The target is DOPA 4,5-dioxygenase from Novosphingobium: MSLFRDYHAHVYFDPHEAGEAERLCLSMRDALGVAMGRVHSRPVGPHPRGSCQMTIPADRLSEALPWMMVHRGNFTVFCHGNSGNDLADHTAHVMWLGDSERLNLDQFRPN

The starting nanobody, numbered sequentially along its chain, is: DVQLQASGGGSVQAGGSLRLSCVASQNIELFLGTGWYRQVPGSQRERVALIVLELISYAGSVEGRFTISRDNAKNSIYLQMNNLKPEDSAVYYCRAFDFKAYWGQGTQVTVSS

Predicted starting complex, target first:
Amino acid sequence: MSLFRDYHAHVYFDPHEAGEAERLCLSMRDALGVAMGRVHSRPVGPHPRGSCQMTIPADRLSEALPWMMVHRGNFTVFCHGNSGNDLADHTAHVMWLGDSERLNLDQFRPN
Amino acid sequence: DVQLQASGGGSVQAGGSLRLSCVASQNIELFLGTGWYRQVPGSQRERVALIVLELISYAGSVEGRFTISRDNAKNSIYLQMNNLKPEDSAVYYCRAFDFKAYWGQGTQVTVSS
Repeated sequence: MSLFRDYHAHVYFDPHEAGEAERLCLSMRDALGVAMGRVHSRPVGPHPRGSCQMTIPADRLSEALPWMMVHRGNFTVFCHGNSGNDLADHTAHVMWLGDSERLNLDQFRPN
Repeated sequence: DVQLQASGGGSVQAGGSLRLSCVASQNIELFLGTGWYRQVPGSQRERVALIVLELISYAGSVEGRFTISRDNAKNSIYLQMNNLKPEDSAVYYCRAFDFKAYWGQGTQVTVSS
């Protein structure tokens, strides 16, 4: 059993990088069989830039993490666990591949 | 292109053992990951055992009974299957991946009670 039900990995990119970022995410999906979300060319939710979400089952992190380390190139990847507590998942339960970035956490505050 | 040839399947009674082999047409050290999946008709392929960057993982249902290994000199990966159960019956596929993924043709394993 895993403390987290699954993980999200968000590939961050600038507008001119959207095509290359999409190709990276498609390759990850095809190589590992992990789910790929929409490619958002503008910031959505907590994310500071364009992003694409990959959903990694809890028992597949040991495959996905090395893949991202080897193939992400210069893309920043924000990875976090999903525990059911959104604020904790975006503050404490996080990993950054590359330099960390400031998230917009307002939507996760209880009041 | 990479080709993978899986072999070693067959029929065995519950409690028995089988050893699967998979030979790659290229050097398997070049892949990020190699391993075994299985599929029962009507279901998706599921992970059985993987080696990723020297780290080995198993599906919970086979841990302690199956052992994955590889021989880089022979470009081969193996799956030793012990204490087989009827629920282990499936077509077993070897897989190698890096930026792209490649699949073998599969080998049938049938475990009778």

Every structure and every effect on binding described here comes from prediction, not from laboratory measurement.

In which direction do D98E and F99L, both in the binder's CDR3, push predicted binding? Downward. One lengthens an acidic side chain and the other trades an aromatic ring for a branched aliphatic group. Neither this variant nor the starting design, our baseline, settles reliably on the target, so contacts cannot explain the drop.

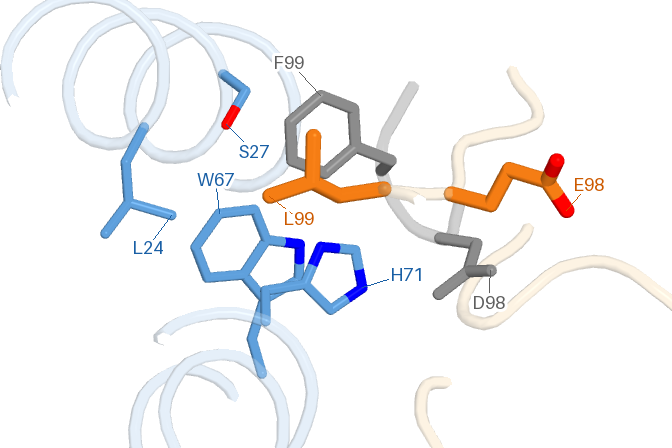
D98E and F99L near target Leu24, Ser27, Trp67 and His71, with old side chains gray, new ones orange and target residues blue. Dashes in these pictures mark polar contacts in a single prediction; the text counts only contacts that most of the models share.

Would ordering V52T give us a better binder? No, a worse one is predicted. Threonine keeps valine's shape at this CDR2 position but replaces a methyl with a hydroxyl. Losing hydrophobic surface may matter, though the binder's placement is uncertain with either residue.

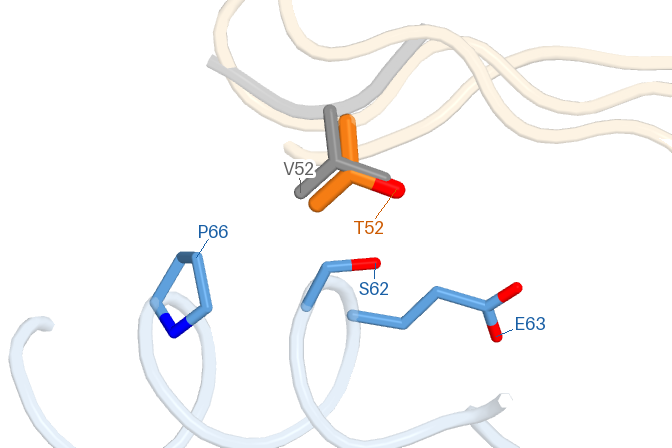
V52T with target Ser62, Glu63 and Pro66.

Does predicted binding survive L32K and L53F intact? No, it weakens. CDR1 gains a positive charge and CDR2 a bulky ring, but no dependable interface emerges to show which matters.

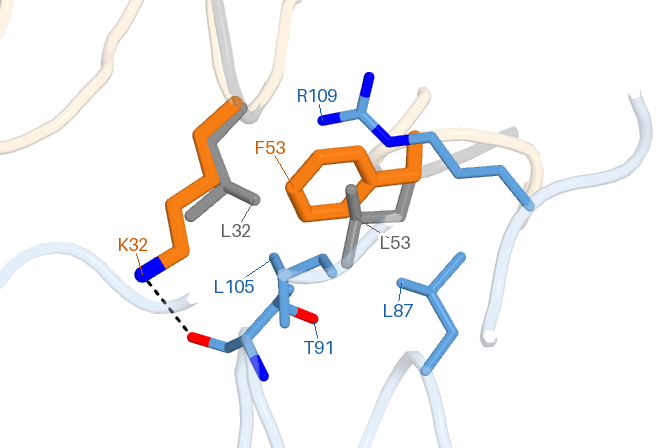
L32K and L53F, with the old binder laid onto the new pose, near target Leu87, Thr91, Leu105 and Arg109.

Do R95L and A101S do anything to predicted binding at all? Yes, they weaken it. CDR3 loses a positive charge at one end and gains a hydroxyl at the other, and where the binder sits remains unresolved.

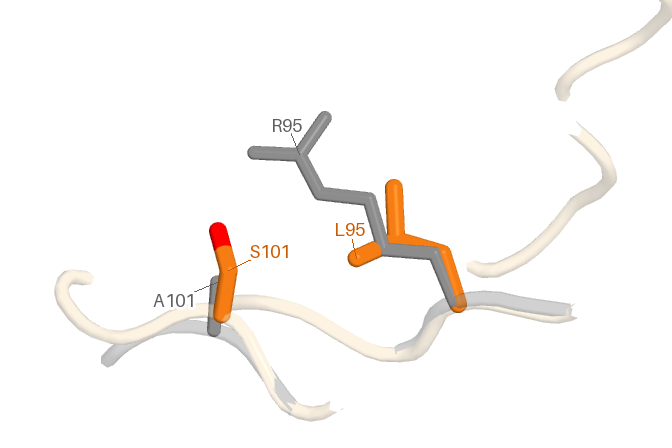
R95L and A101S, with the old binder laid onto the new pose and no target residue close enough to draw.

Which way do L32R and R95Q move predicted binding? Downward. In effect, a positive charge moves from CDR3 to CDR1, displacing a hydrophobic leucine. There are again no trustworthy contacts to compare.

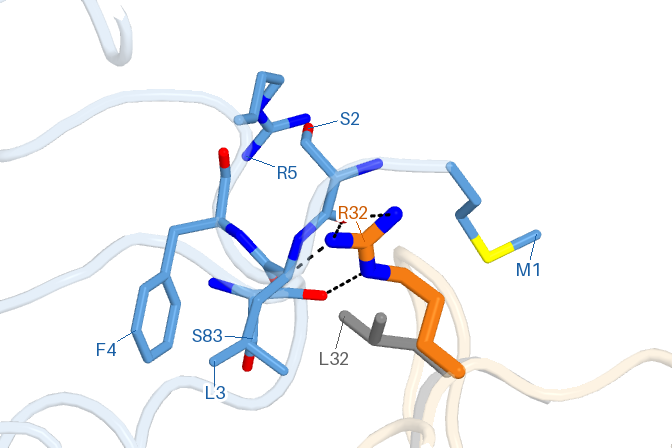
L32R, with the old binder laid onto the new pose, near target residues Met1 to Arg5 and Ser83.

Would S57E with D98S be a better binder to order? No, it is expected to be worse. An acid appears in CDR2 and another disappears from CDR3, leaving the net charge the same and the binding geometry still in doubt.

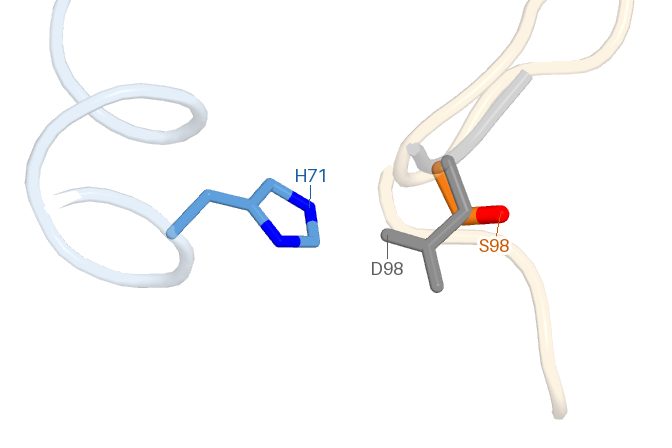
D98S with target His71.

Does predicted binding come through S57R and F99L intact? Yes, it is about the same, and the baseline stays. A credible interface does appear, however: the binder's Arg57 in CDR2 rests against target Ser62, and its Leu99 in CDR3 against target Trp67 and His71.

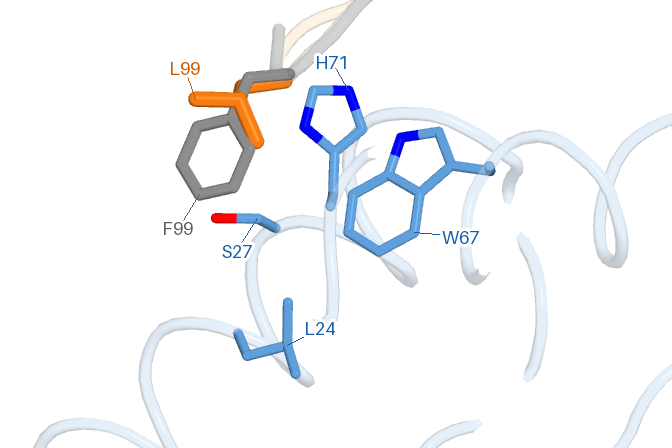
F99L with target Leu24, Ser27, Trp67 and His71.

Does D98Y alone do anything to binding? Yes, the model has it weakening. A large aromatic side chain replaces a short acid in CDR3 without giving the binder a definite place to sit.

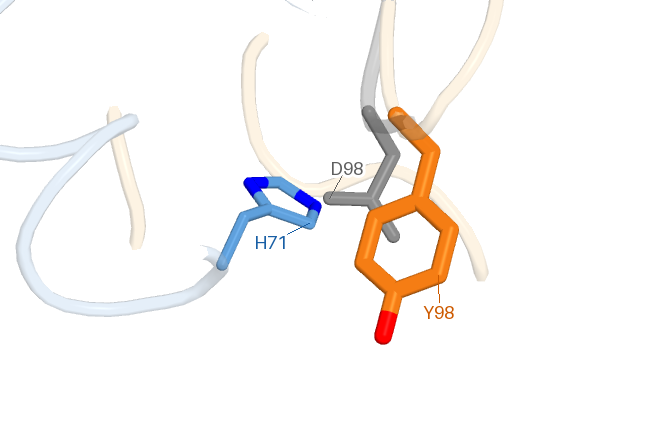
D98Y with target His71.

In which direction does D98W push predicted binding? Downward. Tryptophan offers still more ring surface, yet the placement stays uncertain. Both single edits suggest that aspartate suits this position better than aromatic bulk does.

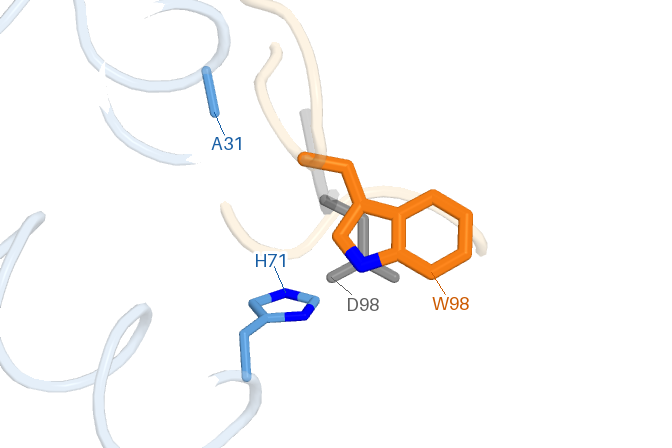
D98W with target Ala31 and His71.

Would ordering R95F with D98E get us a better binder? No, the prediction is a worse one. CDR3 exchanges a positive charge for a ring and lengthens its acid, with no reliable contacts before or after to tell us why this hurts.

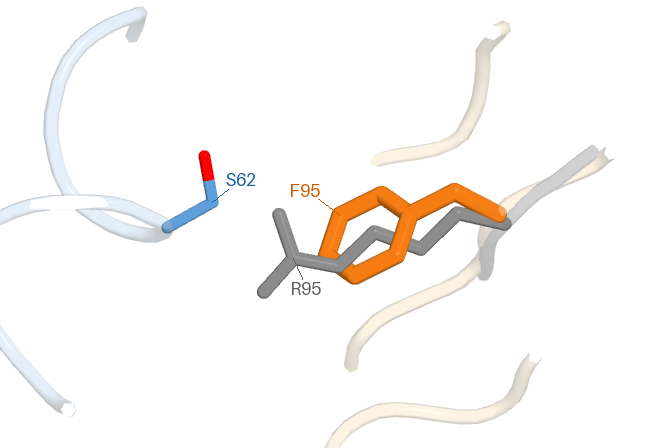
R95F, with the old binder laid onto the new pose, near target Ser62.

Does predicted binding survive F99L on its own? Yes, and it improves, making this the new baseline. The binder now has a well-defined position, with Leu99 against target His71 on a helical surface. Leucine may fit there more easily than a rigid phenyl ring. Since the same edit brought no gain alongside D98E or S57R, those partners appear to have cancelled its benefit.

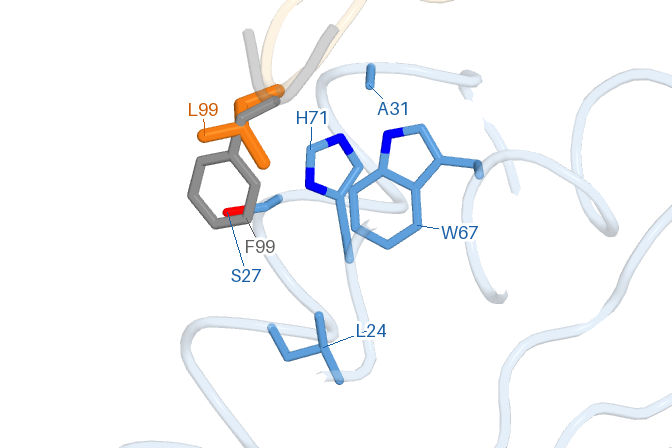
F99L with target Leu24, Ser27, Ala31, Trp67 and His71.

Do L53V and L99D do anything to predicted binding? Yes, they weaken it greatly. In the baseline, the binder's Leu53 lies against target Pro66 and its Leu99 against target His71; afterward, no dependable interface remains. Valine has less reach and aspartate is costly to shield from water, so either could be responsible.

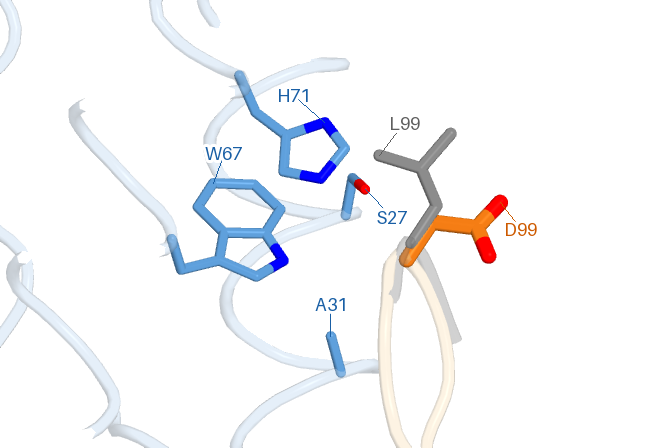
L99D with target Ser27, Ala31, Trp67 and His71.

Where do L32F and D98G send predicted binding? Downward. The binder's Leu32 touches target Trp67 and Val70, whereas Phe32 meets Pro66, Trp67 and His71. Gly98 keeps the backbone hydrogen bond to target Trp67 but lacks Asp98's hydrogen bond to His71.

The binder also seems to shift. Its Arg95 gains contacts with target Asp30 and Ala31, and its Leu99 a backbone hydrogen bond to target Ser27, but its Leu50, Val52 and Leu53 lose their hold on target Glu63 and Pro66. The new contacts apparently do not repay the lost ones.

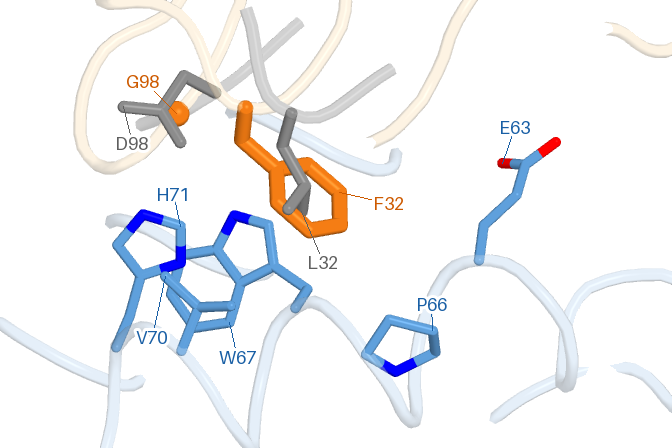
L32F and D98G with target Glu63, Pro66, Trp67, Val70 and His71.

Would F97Y with L99E be a better binder to order? No, it is predicted to be far worse. The binder's Phe97 nestles against target Leu32 and Glu63, and its Leu99 against His71, but the variant has no reliable placement. Both edits put polar groups into nonpolar contacts, which plausibly costs favorable interactions with water.

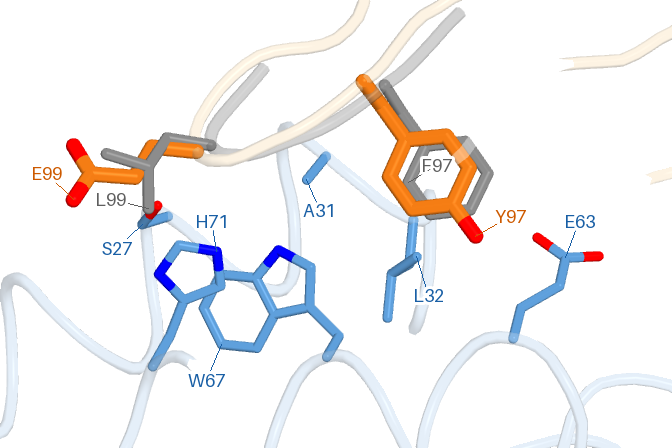
F97Y and L99E with target Ser27, Ala31, Leu32, Glu63, Trp67 and His71.

Does predicted binding survive L32Y and K100F intact? No, it weakens sharply, and the interface becomes uncertain. Tyrosine may crowd the spot where the binder's Leu32 meets target Trp67 and Val70. In CDR3, Lys100 only grazes target Asp30 and Ala31, but replacing it removes a positive charge near an acid. We cannot separate the two effects.

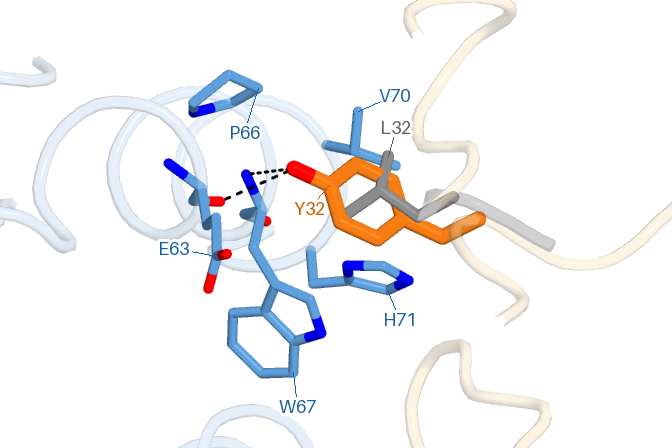
L32Y with target Glu63, Pro66, Trp67, Val70 and His71.

Do E54D and S57E, both in CDR2, do anything to predicted binding? Yes, they strengthen it, and both join the baseline. Binder position 54 makes no lasting contact with either acid. Ser57 merely brushes target Ser62, while the longer Glu57 forms a hydrogen bond with it.

Elsewhere, the binder's framework Arg47 gains a salt bridge to target Glu63 and a hydrogen bond to the backbone of target Asp59, and its Phe97 now reaches target Trp67. Glu57 is the likelier contributor, but neither edit is tested alone, and S57E brought no gain when paired with D98S in the starting design.

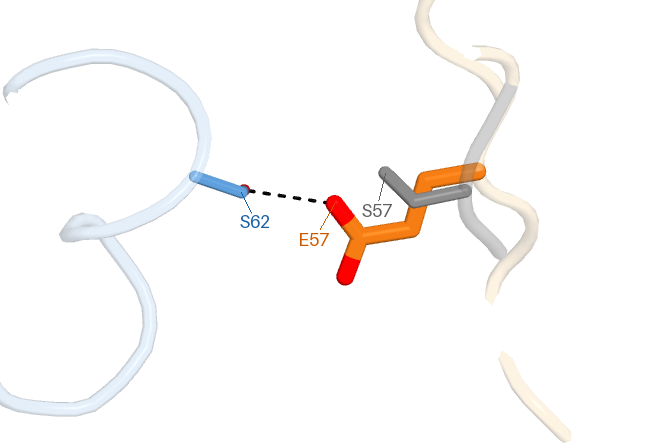
S57E with target Ser62.

In which direction do F97M and D98G push predicted binding? Steeply downward, leaving no convincing interface. The binder's Phe97 spans target Leu32, Glu63 and Trp67, and its Asp98 hydrogen bonds to Trp67 and His71. Flexible methionine probably replaces the flat ring poorly, while glycine removes the carboxylate and may loosen the loop.

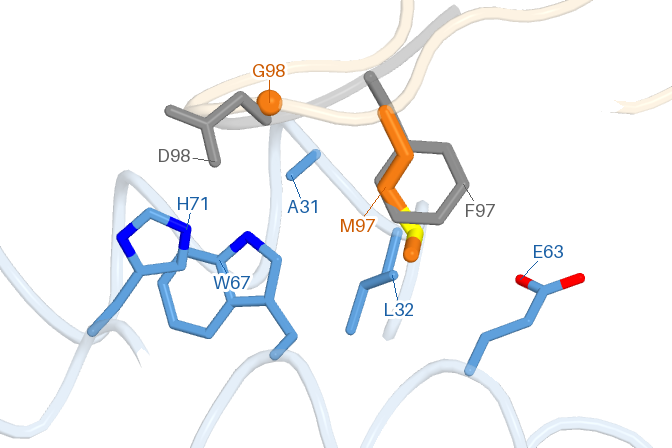
F97M and D98G with target Ala31, Leu32, Glu63, Trp67 and His71.

Would ordering I28V with L30S give us a better binder? Yes, a better one is predicted, and it becomes the baseline. Neither CDR1 position engages the target consistently before or after, so contacts do not explain the gain. Smaller, less hydrophobic side chains may simply suit this loop.

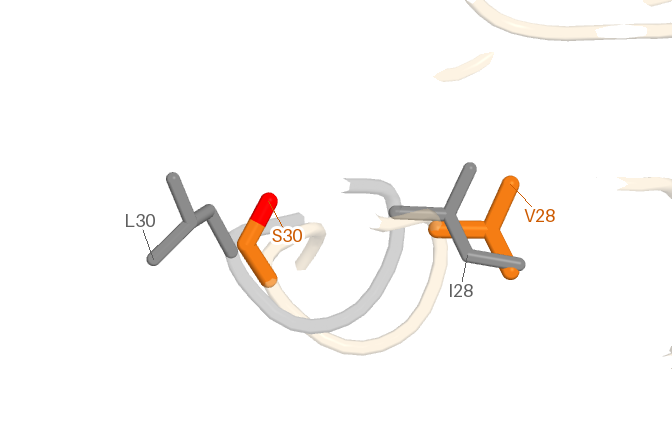
I28V and L30S, with no target residue close enough to draw.

The best design overall carries I28V, L30S, E54D, S57E and F99L, and is predicted to bind far better than the start: DVQLQASGGGSVQAGGSLRLSCVASQNVESFLGTGWYRQVPGSQRERVALIVLDLIEYAGSVEGRFTISRDNAKNSIYLQMNNLKPEDSAVYYCRAFDLKAYWGQGTQVTVSS

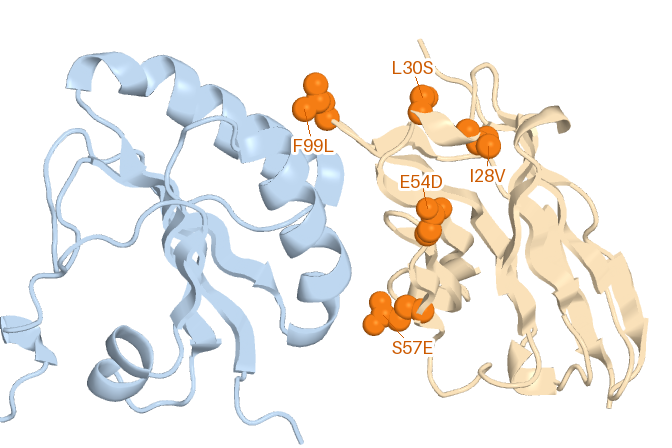
The final complex, with the target pale blue, the binder pale orange and side chains that differ from the start as orange spheres.

So what does this target want from a binder? The predictions favor hydrophobic cover for its helical surface. Binder Leu32 lies on target Trp67 and Val70, while binder Leu50, Val52 and Leu53 cover target Glu63 and Pro66. In CDR3, Phe97 meets target Leu32, Glu63 and Trp67, Leu99 meets His71, and Lys100 and Ala101 rest against Asp30 and Ala31. Leucine at 99 is the one improvement isolated by a single edit.

Around that core, the predictions favor specific polar partners: a short acid at binder position 98, hydrogen bonding to target His71 and through its backbone to Trp67, and glutamate at 57 for target Ser62. Binder Arg47 and Arg95 both form salt bridges with target Glu63 and hydrogen bond to the target's backbone, at Asp59 and Ala31 respectively, although both sit near the like charge of target Arg60.

The predictions argue against aromatics at binder position 98 and a hydroxyl at 52. On the weaker evidence of paired edits, they also disfavor acids at 99, charge or rings at 32, and giving up Leu53, Arg95, Phe97 or Lys100.